Mutating a nanobody against the ribonuclease P protein

A proline stood out on the target's surface, cradled by the nanobody's side chains in a site otherwise rich in arginine and lysine. It belonged to the ribonuclease P protein component from Alcaligenaceae. Every structure and every change in binding described here was computed, by a model that judged predicted interfaces, and none was measured.

The target's sequence was: MSGAKFPKSARLLRPNEFTQALRGKRIGRGAFFMLNRYIHYSAPDSSARLGLVIAKRHAPKAASRNAIKRVIRESFRVRRHELAPGDYVVRLHCKIPACSLTELKKITRQELDSLFDSAK

The starting nanobody was: QLQLVETGGGLVKPGGSLRLSCVVSGFIFDFALTAWVRQAPGKELEWVSSIIQDADVIYYEDSVKGRFTISTDNAKNTLYLQMSSLKPEDTAVYYCARLELEPPFRKYWGQGTQVTVSS

Predicted complex (target, then binder):
Amino acid sequence: MSGAKFPKSARLLRPNEFTQALRGKRIGRGAFFMLNRYIHYSAPDSSARLGLVIAKRHAPKAASRNAIKRVIRESFRVRRHELAPGDYVVRLHCKIPACSLTELKKITRQELDSLFDSAK
Amino acid sequence: QLQLVETGGGLVKPGGSLRLSCVVSGFIFDFALTAWVRQAPGKELEWVSSIIQDADVIYYEDSVKGRFTISTDNAKNTLYLQMSSLKPEDTAVYYCARLELEPPFRKYWGQGTQVTVSS
Repeated sequence: MSGAKFPKSARLLRPNEFTQALRGKRIGRGAFFMLNRYIHYSAPDSSARLGLVIAKRHAPKAASRNAIKRVIRESFRVRRHELAPGDYVVRLHCKIPACSLTELKKITRQELDSLFDSAK
Repeated sequence: QLQLVETGGGLVKPGGSLRLSCVVSGFIFDFALTAWVRQAPGKELEWVSSIIQDADVIYYEDSVKGRFTISTDNAKNTLYLQMSSLKPEDTAVYYCARLELEPPFRKYWGQGTQVTVSS
């Protein structure tokens, strides 16, 4: 069974892309994460791209930030082709709870699966 | 009232190095995108490098990767661009910019510092 691909072109890299998406519509807010989107209605060959903003003040340990990023990217990867073409930014908007990495991954996945599924 | 002041520009021979500094007054950089942007004569503005200080997001334009390094010093409210292996095509006015990542998404620009790479 072929899986959904997550090529480099599906990642937001440039500063103007991040700011444009953050100025776009807030399309969802969870307990820890916020989802913003800028839609590319005039670009018929565009696809969904993802940017992540996981602030150190909210997740001080690098292991926590990396775990969060991996989980969000995987949740996005499996849904990418069902999402409207556009630039999506996920932002950690508050401090993560004191918990294990296993629990952090679970919380992150549950919330982002819900946020992305609602964006379809 | 936030102000950005660039220093460190000048004339340098190809292959040389410069370090640009941008001192930010008025606010501490907690959650913003800070960047170096350049404009060569007759060209449009080009994003050279940027950093989101507290989120480990760093960008480099392809033409400067491996030669330029962006960094910050929070204690001094200063953004740096270390430029090495400079080429004539790096000649430009270099601007420091700060872009807010939350409403109202204000943009702040410095006045620029000239970098000239010539023999």

Residues were numbered sequentially along each chain, without an antibody scheme. That proline was the target's Pro15, and the nanobody's Leu33, Trp47, Ser50 and Tyr59 surrounded it. In each round, mutations were made in the nanobody, starting from the best design so far, and the variant was compared with that design.

Round 1. We began with S50T/D54R, both in CDR2. Ser50 rested on the target's Pro15, and Asp54 shared a backbone hydrogen bond with the target's Lys56. The variant was predicted to bind far worse and could not be placed reliably. An arginine may have been repelled by this basic loop, but the two mutations were not separated.

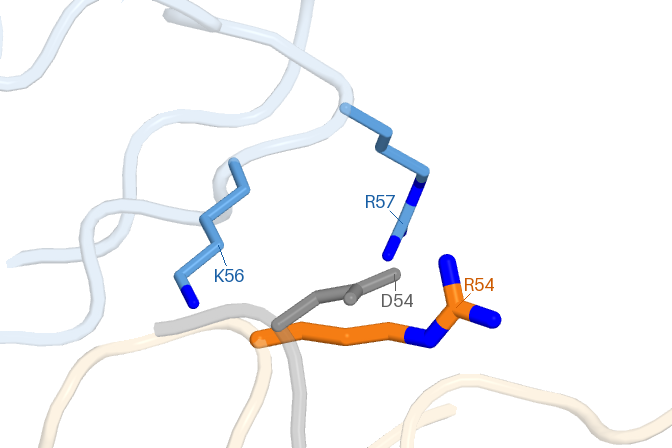
D54R, with the old side chain in gray, the new one in orange, and the target's Lys56 and Arg57 in blue. Throughout, dashed lines are the polar contacts of just the one model drawn; only those that persist from model to model count as bonds in the text.

Round 2. D54W/F105Y changed the same aspartate along with Phe105 of CDR3, which lay against the target's Leu22 and Arg23. The pair was expected to reduce affinity. No trustworthy pose emerged, so contacts could not show which mutation was responsible.

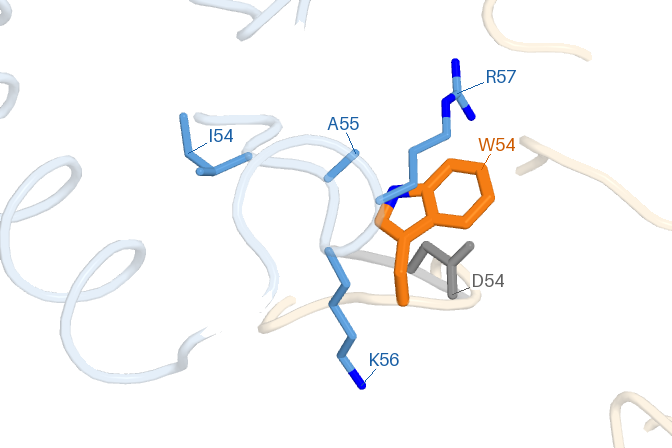
D54W, laid onto the earlier design's pose, beside the target's Ile54, Ala55, Lys56 and Arg57.

Round 3. Next came D54W alone, at the backbone contact with the target's Lys56. It was predicted to bind far worse, again without a dependable pose. Although the original bond used only backbone atoms, a small acidic side chain probably suited these positive surroundings better than a bulky ring.

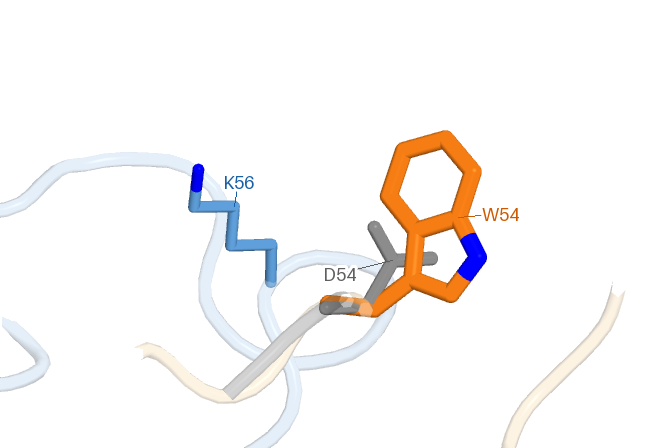
D54W beside the target's Lys56.

Round 4. D56Y replaced a CDR2 aspartate that formed salt bridges with the target's Lys56 and Arg65. The mutation was expected to reduce affinity. Its geometry was uncertain, but a neutral tyrosine could not have kept those charge pairs.

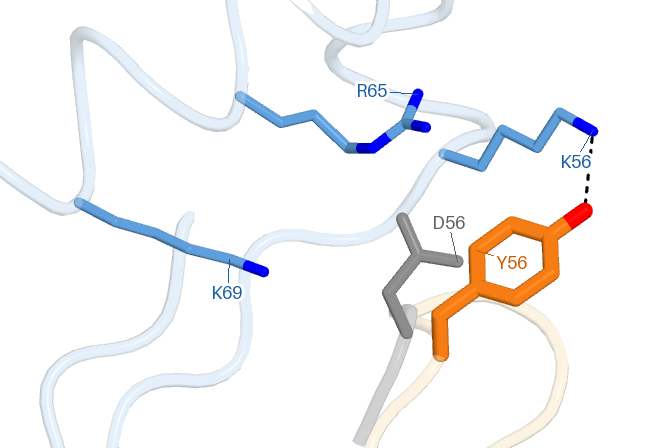
D56Y among the target's Lys56, Arg65 and Lys69.

Round 5. D56R put a positive charge opposite the same target residues, Lys56 and Arg65. This variant was predicted to bind worse, with no clear placement. Both replacements had removed the negative charge, which was plausibly what mattered here.

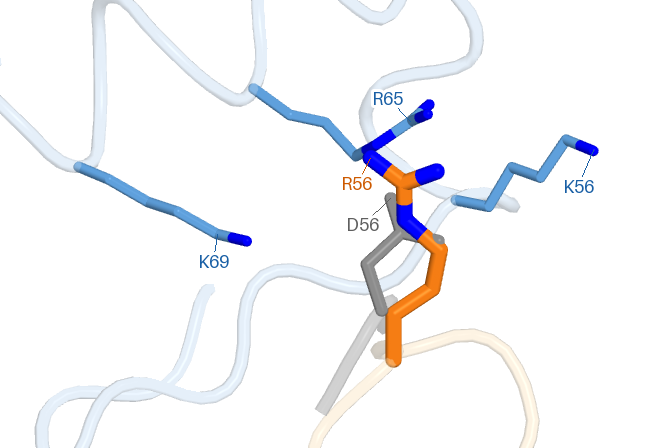
D56R among the target's Lys56, Arg65 and Lys69.

Round 6. I28T/E102R altered Ile28 of CDR1, which had no lasting contact, and Glu102 of CDR3, which formed a salt bridge with the target's Arg91. Together they were expected to reduce affinity, and the pose was unresolved. The charge reversal was the likelier cause, though it was not tested alone.

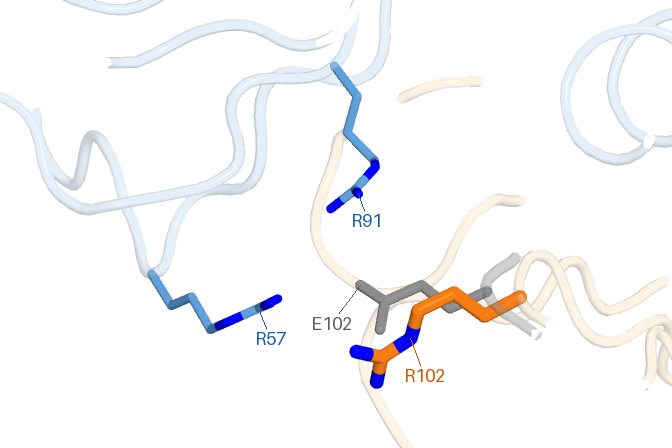
E102R near the target's Arg57 and Arg91.

Round 7. F31Q exchanged a CDR1 ring that leaned on the target's Val53, Ala55 and Arg91. The variant was predicted to bind better and became the best design so far. Gln31 still touched the target's Val53 and Ala55, but the nanobody shifted. Its Asp54 traded the backbone bond with the target's Lys56 for one with Lys69, its Asp56 lost both salt bridges, and new packing appeared on the target's Leu13 and Phe18. A flexible polar side chain may have fitted this charged edge more comfortably, although the movement blurred the explanation.

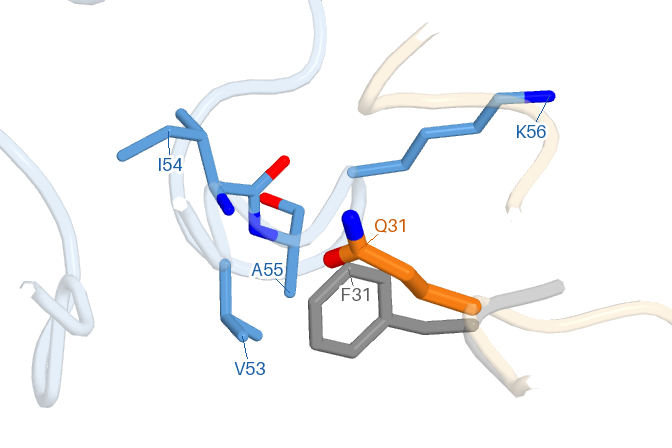
F31Q, with the old binder laid onto the new pose, beside the target's Val53, Ile54, Ala55 and Lys56.

Round 8. K107E reversed the charge of a CDR3 lysine lying near the target's Arg23. Predicted affinity stayed about the same, and the mutation was not kept. Glu107 formed a salt bridge with that arginine, while the nanobody moved, gaining contacts at the target's Lys56 and Arg57 and losing others at Val53, Lys69 and Leu13. Perhaps the gains and losses cancelled.

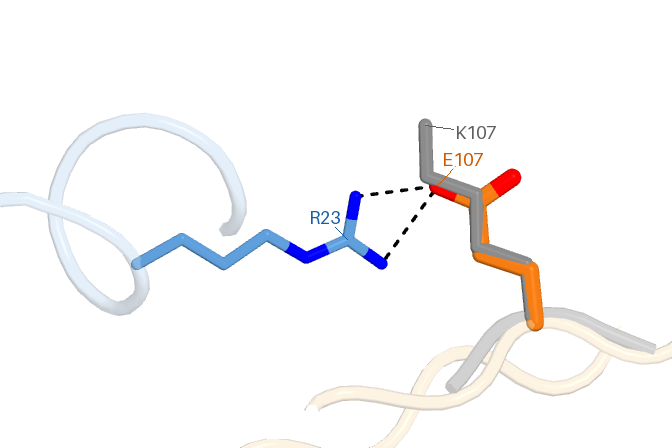
K107E, with the old binder laid onto the new pose, beside the target's Arg23.

Round 9. E102G removed the side chain of Glu102, which by now paired with the target's Arg57. This was expected to reduce affinity sharply, and no reliable complex was found. Losing the salt bridge, loosening CDR3 with a glycine, or both could have been responsible.

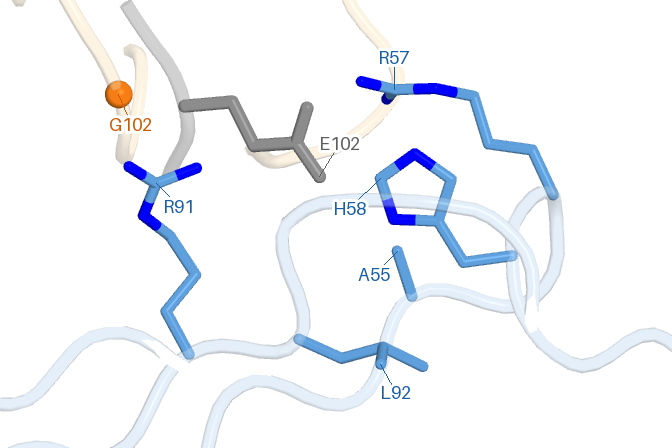
E102G near the target's Arg57, His58 and Arg91.

Round 10. K107D returned to the lysine facing the target's Arg23. It was expected to enhance affinity and was carried forward with F31Q. Asp107 made a salt bridge to that arginine, and in a shifted pose the nanobody's Asp54 engaged the target's Ala55, Lys56 and Arg57. Since glutamate had also formed the bridge, charge alone was not the explanation; aspartate's shorter reach may have allowed a better overall fit.

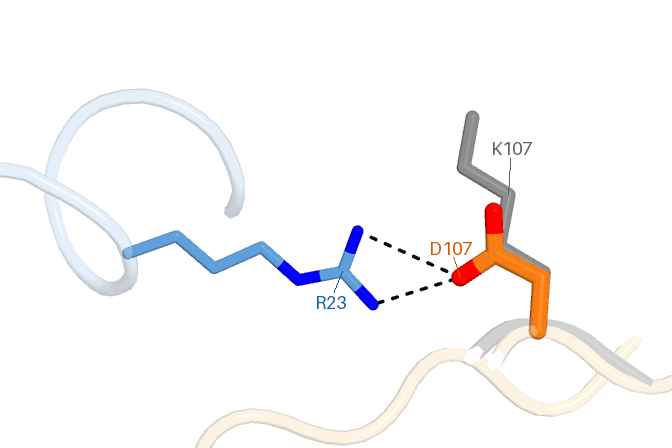
K107D, with the old binder laid onto the new pose, beside the target's Arg23.

Round 11. A55W enlarged a CDR2 alanine that sat against the target's Val53. The result was predicted to bind worse. The tryptophan reached the target's Val53 and Ala55, but the nanobody's Asp54 lost its packing against the target's Lys56, and its Leu101 lost a backbone bond to the target's Arg91. The added bulk probably disturbed the surrounding fit.

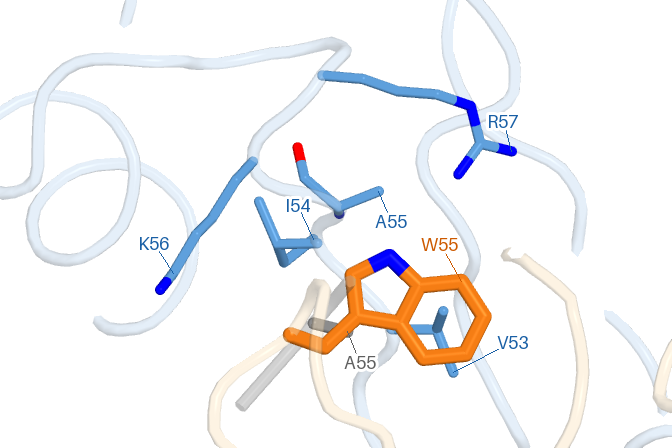
A55W along the target's Val53 to Arg57.

Round 12. I52F changed a CDR2 isoleucine resting on the target's Phe18. This was expected to reduce affinity. The new ring met the target's Val53 instead, and the nanobody's Asp54 again lost its packing on the target's Lys56. Isoleucine's shape apparently suited this hydrophobic spot better.

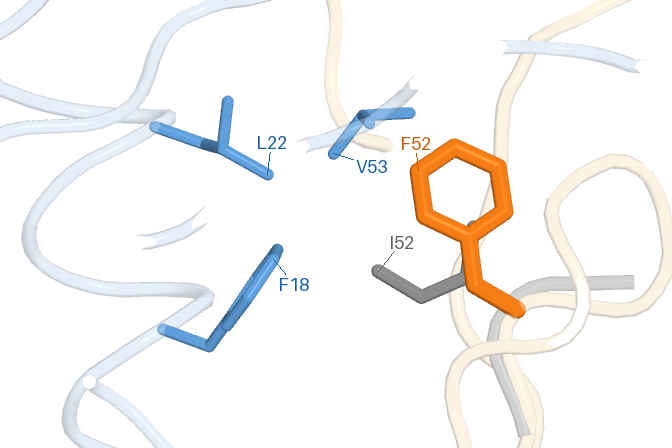
I52F near the target's Phe18, Leu22 and Val53.

Round 13. Q31E added a charge to Gln31, which now only grazed the target's Val53, Ala55, Arg57 and Arg91. The variant was predicted to bind about equally well, so glutamine stayed. Glu31 formed salt bridges with both arginines, while the nanobody's Lys65 came near the target's Lys8. That repulsion, or the cost of stripping water from the charges, may have offset the bridges.

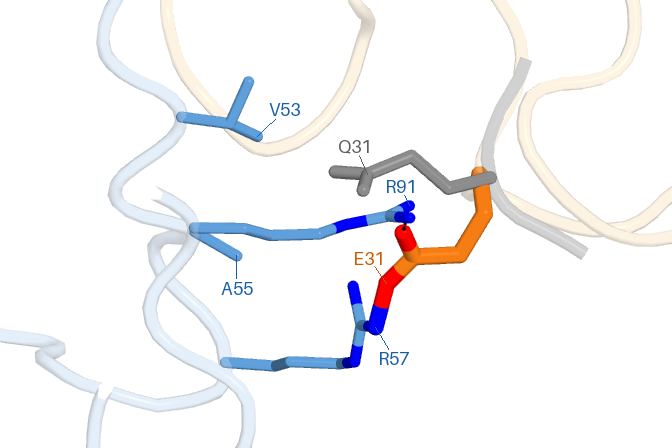
Q31E near the target's Val53, Ala55, Arg57 and Arg91.

Round 14. F105Y, alone this time, added a hydroxyl to the ring lying on the target's Arg23. Expected affinity was essentially unchanged, and phenylalanine remained. Tyrosine made the same contact, suggesting that the ring did the work.

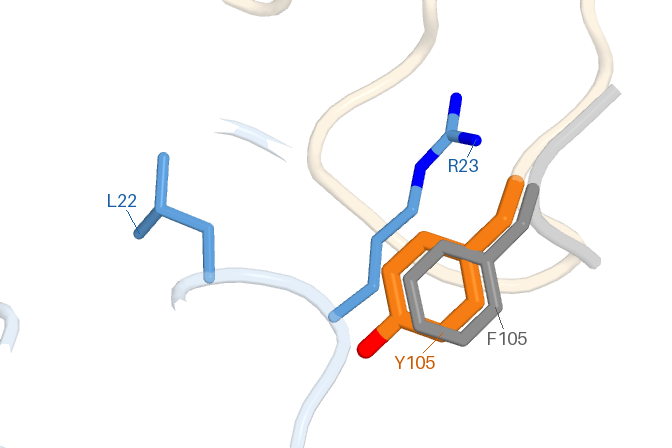
F105Y beside the target's Leu22 and Arg23.

Round 15. Y59P replaced a CDR2 tyrosine that covered the target's Arg14 and Pro15 and hydrogen bonded to the former. It was predicted to bind worse. The new proline touched the target's Leu13 and Phe18, and salt bridges appeared elsewhere, but the nanobody's Leu33 and Ser50 left the target's Pro15, and its Ile52 left the target's Phe18. The cradle seemed to have opened.

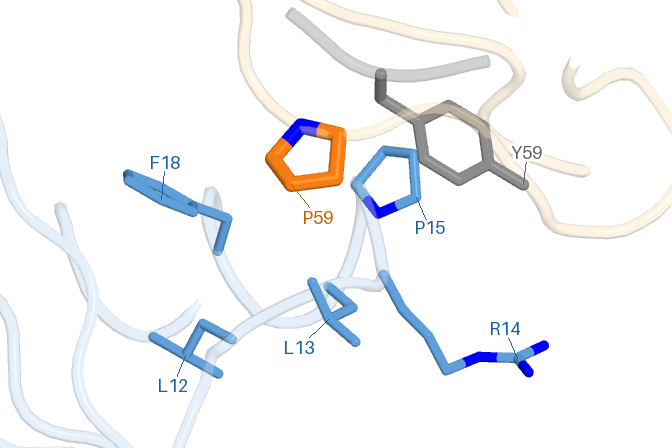
Y59P near the target's Leu13, Arg14, Pro15 and Phe18.

Round 16. L101I/F105L changed two CDR3 residues. Leu101 touched the target's Leu22 and made a backbone bond to its Arg91, while Phe105 lay on the target's Arg23. The pair was expected to reduce affinity. Both side chains kept their partners, but the backbone bond disappeared. Either that loss or the missing ring could have mattered.

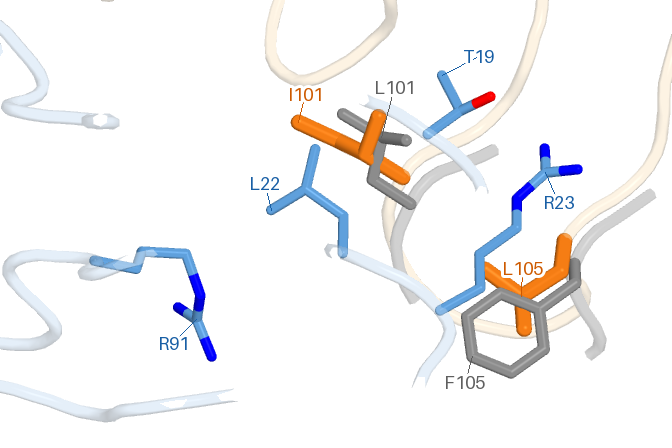
L101I/F105L near the target's Thr19, Leu22, Arg23 and Arg91.

Round 17. L101W/R106W changed that same leucine, on the target's Leu22, and Arg106 of CDR3, which only brushed the target's Arg23. The variant was predicted to bind better and became the best design so far. Trp101 lay on the target's Leu22 without the bond to Arg91, so that bond was evidently dispensable here, and Trp106 made a backbone hydrogen bond to the target's Arg23. A broader hydrophobic surface or one less positive charge may have helped, but neither mutation was isolated.

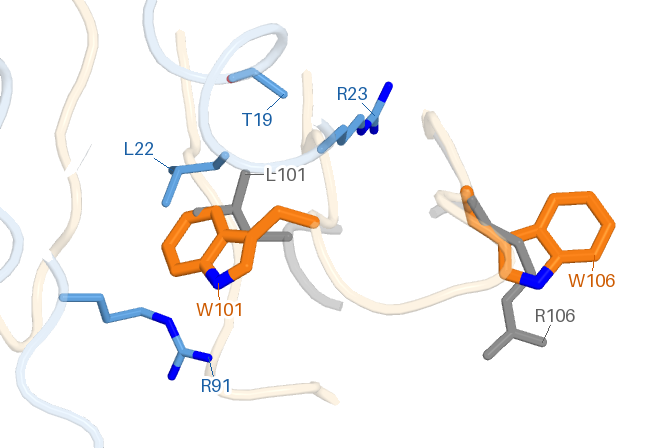
L101W/R106W near the target's Thr19, Leu22, Arg23 and Arg91.

Round 18. F105Q swapped the ring on the target's Arg23 for a polar amide. It was expected to reduce affinity greatly. Gln105 scarcely reached the arginine, and the nanobody shifted, making some new contacts but losing the salt bridge from its Asp54 to the target's Arg57. A flat ring, whether phenylalanine or tyrosine, had probably steadied the pose.

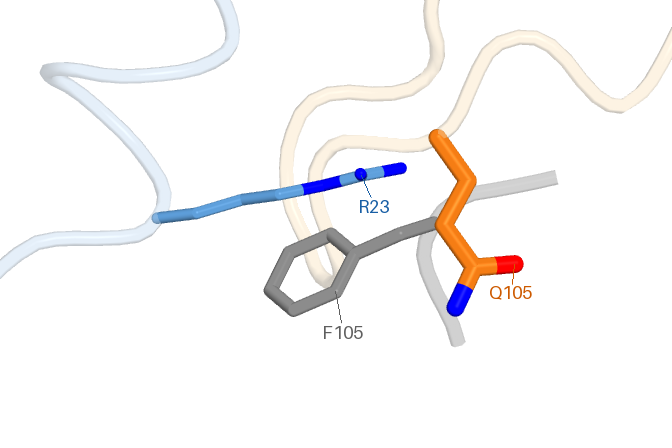
F105Q beside the target's Arg23.

The best design overall came from round 17. It carried F31Q/L101W/R106W/K107D and was predicted to bind far better than the start, with a confidently modelled interface.

Its sequence was: QLQLVETGGGLVKPGGSLRLSCVVSGFIFDQALTAWVRQAPGKELEWVSSIIQDADVIYYEDSVKGRFTISTDNAKNTLYLQMSSLKPEDTAVYYCARLEWEPPFWDYWGQGTQVTVSS

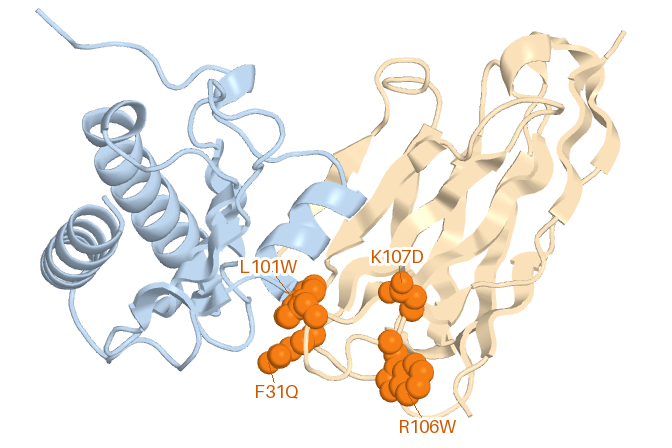
The whole final complex, with the target in pale blue, the binder in pale orange, and the side chains that differed from the start as orange spheres.

So what did this target want? The predictions favored hydrophobic packing bordered by acidic side chains. The nanobody's Leu33, Trp47, Ser50 and Tyr59 enclosed the target's Pro15, and its aliphatic Ile52 and Val57 covered the target's Phe18. In CDR3, Trp101, introduced together with Trp106, lay on the target's Leu22, and position 105 did best with an aromatic ring against the target's Arg23. Around this packing, the nanobody's Asp54, Asp56, Glu102 and Asp107 paired with the target's Arg57, Lys56, Arg91 and Arg23, respectively, and a polar residue suited nanobody position 31.

The predictions disfavored removing or reversing those acidic charges, enlarging nanobody positions 52, 54 or 55, and giving up the rings at 59 or 105. Nor did they reward every added salt bridge: a new charge seemed to help only when the rest of the interface fitted around it.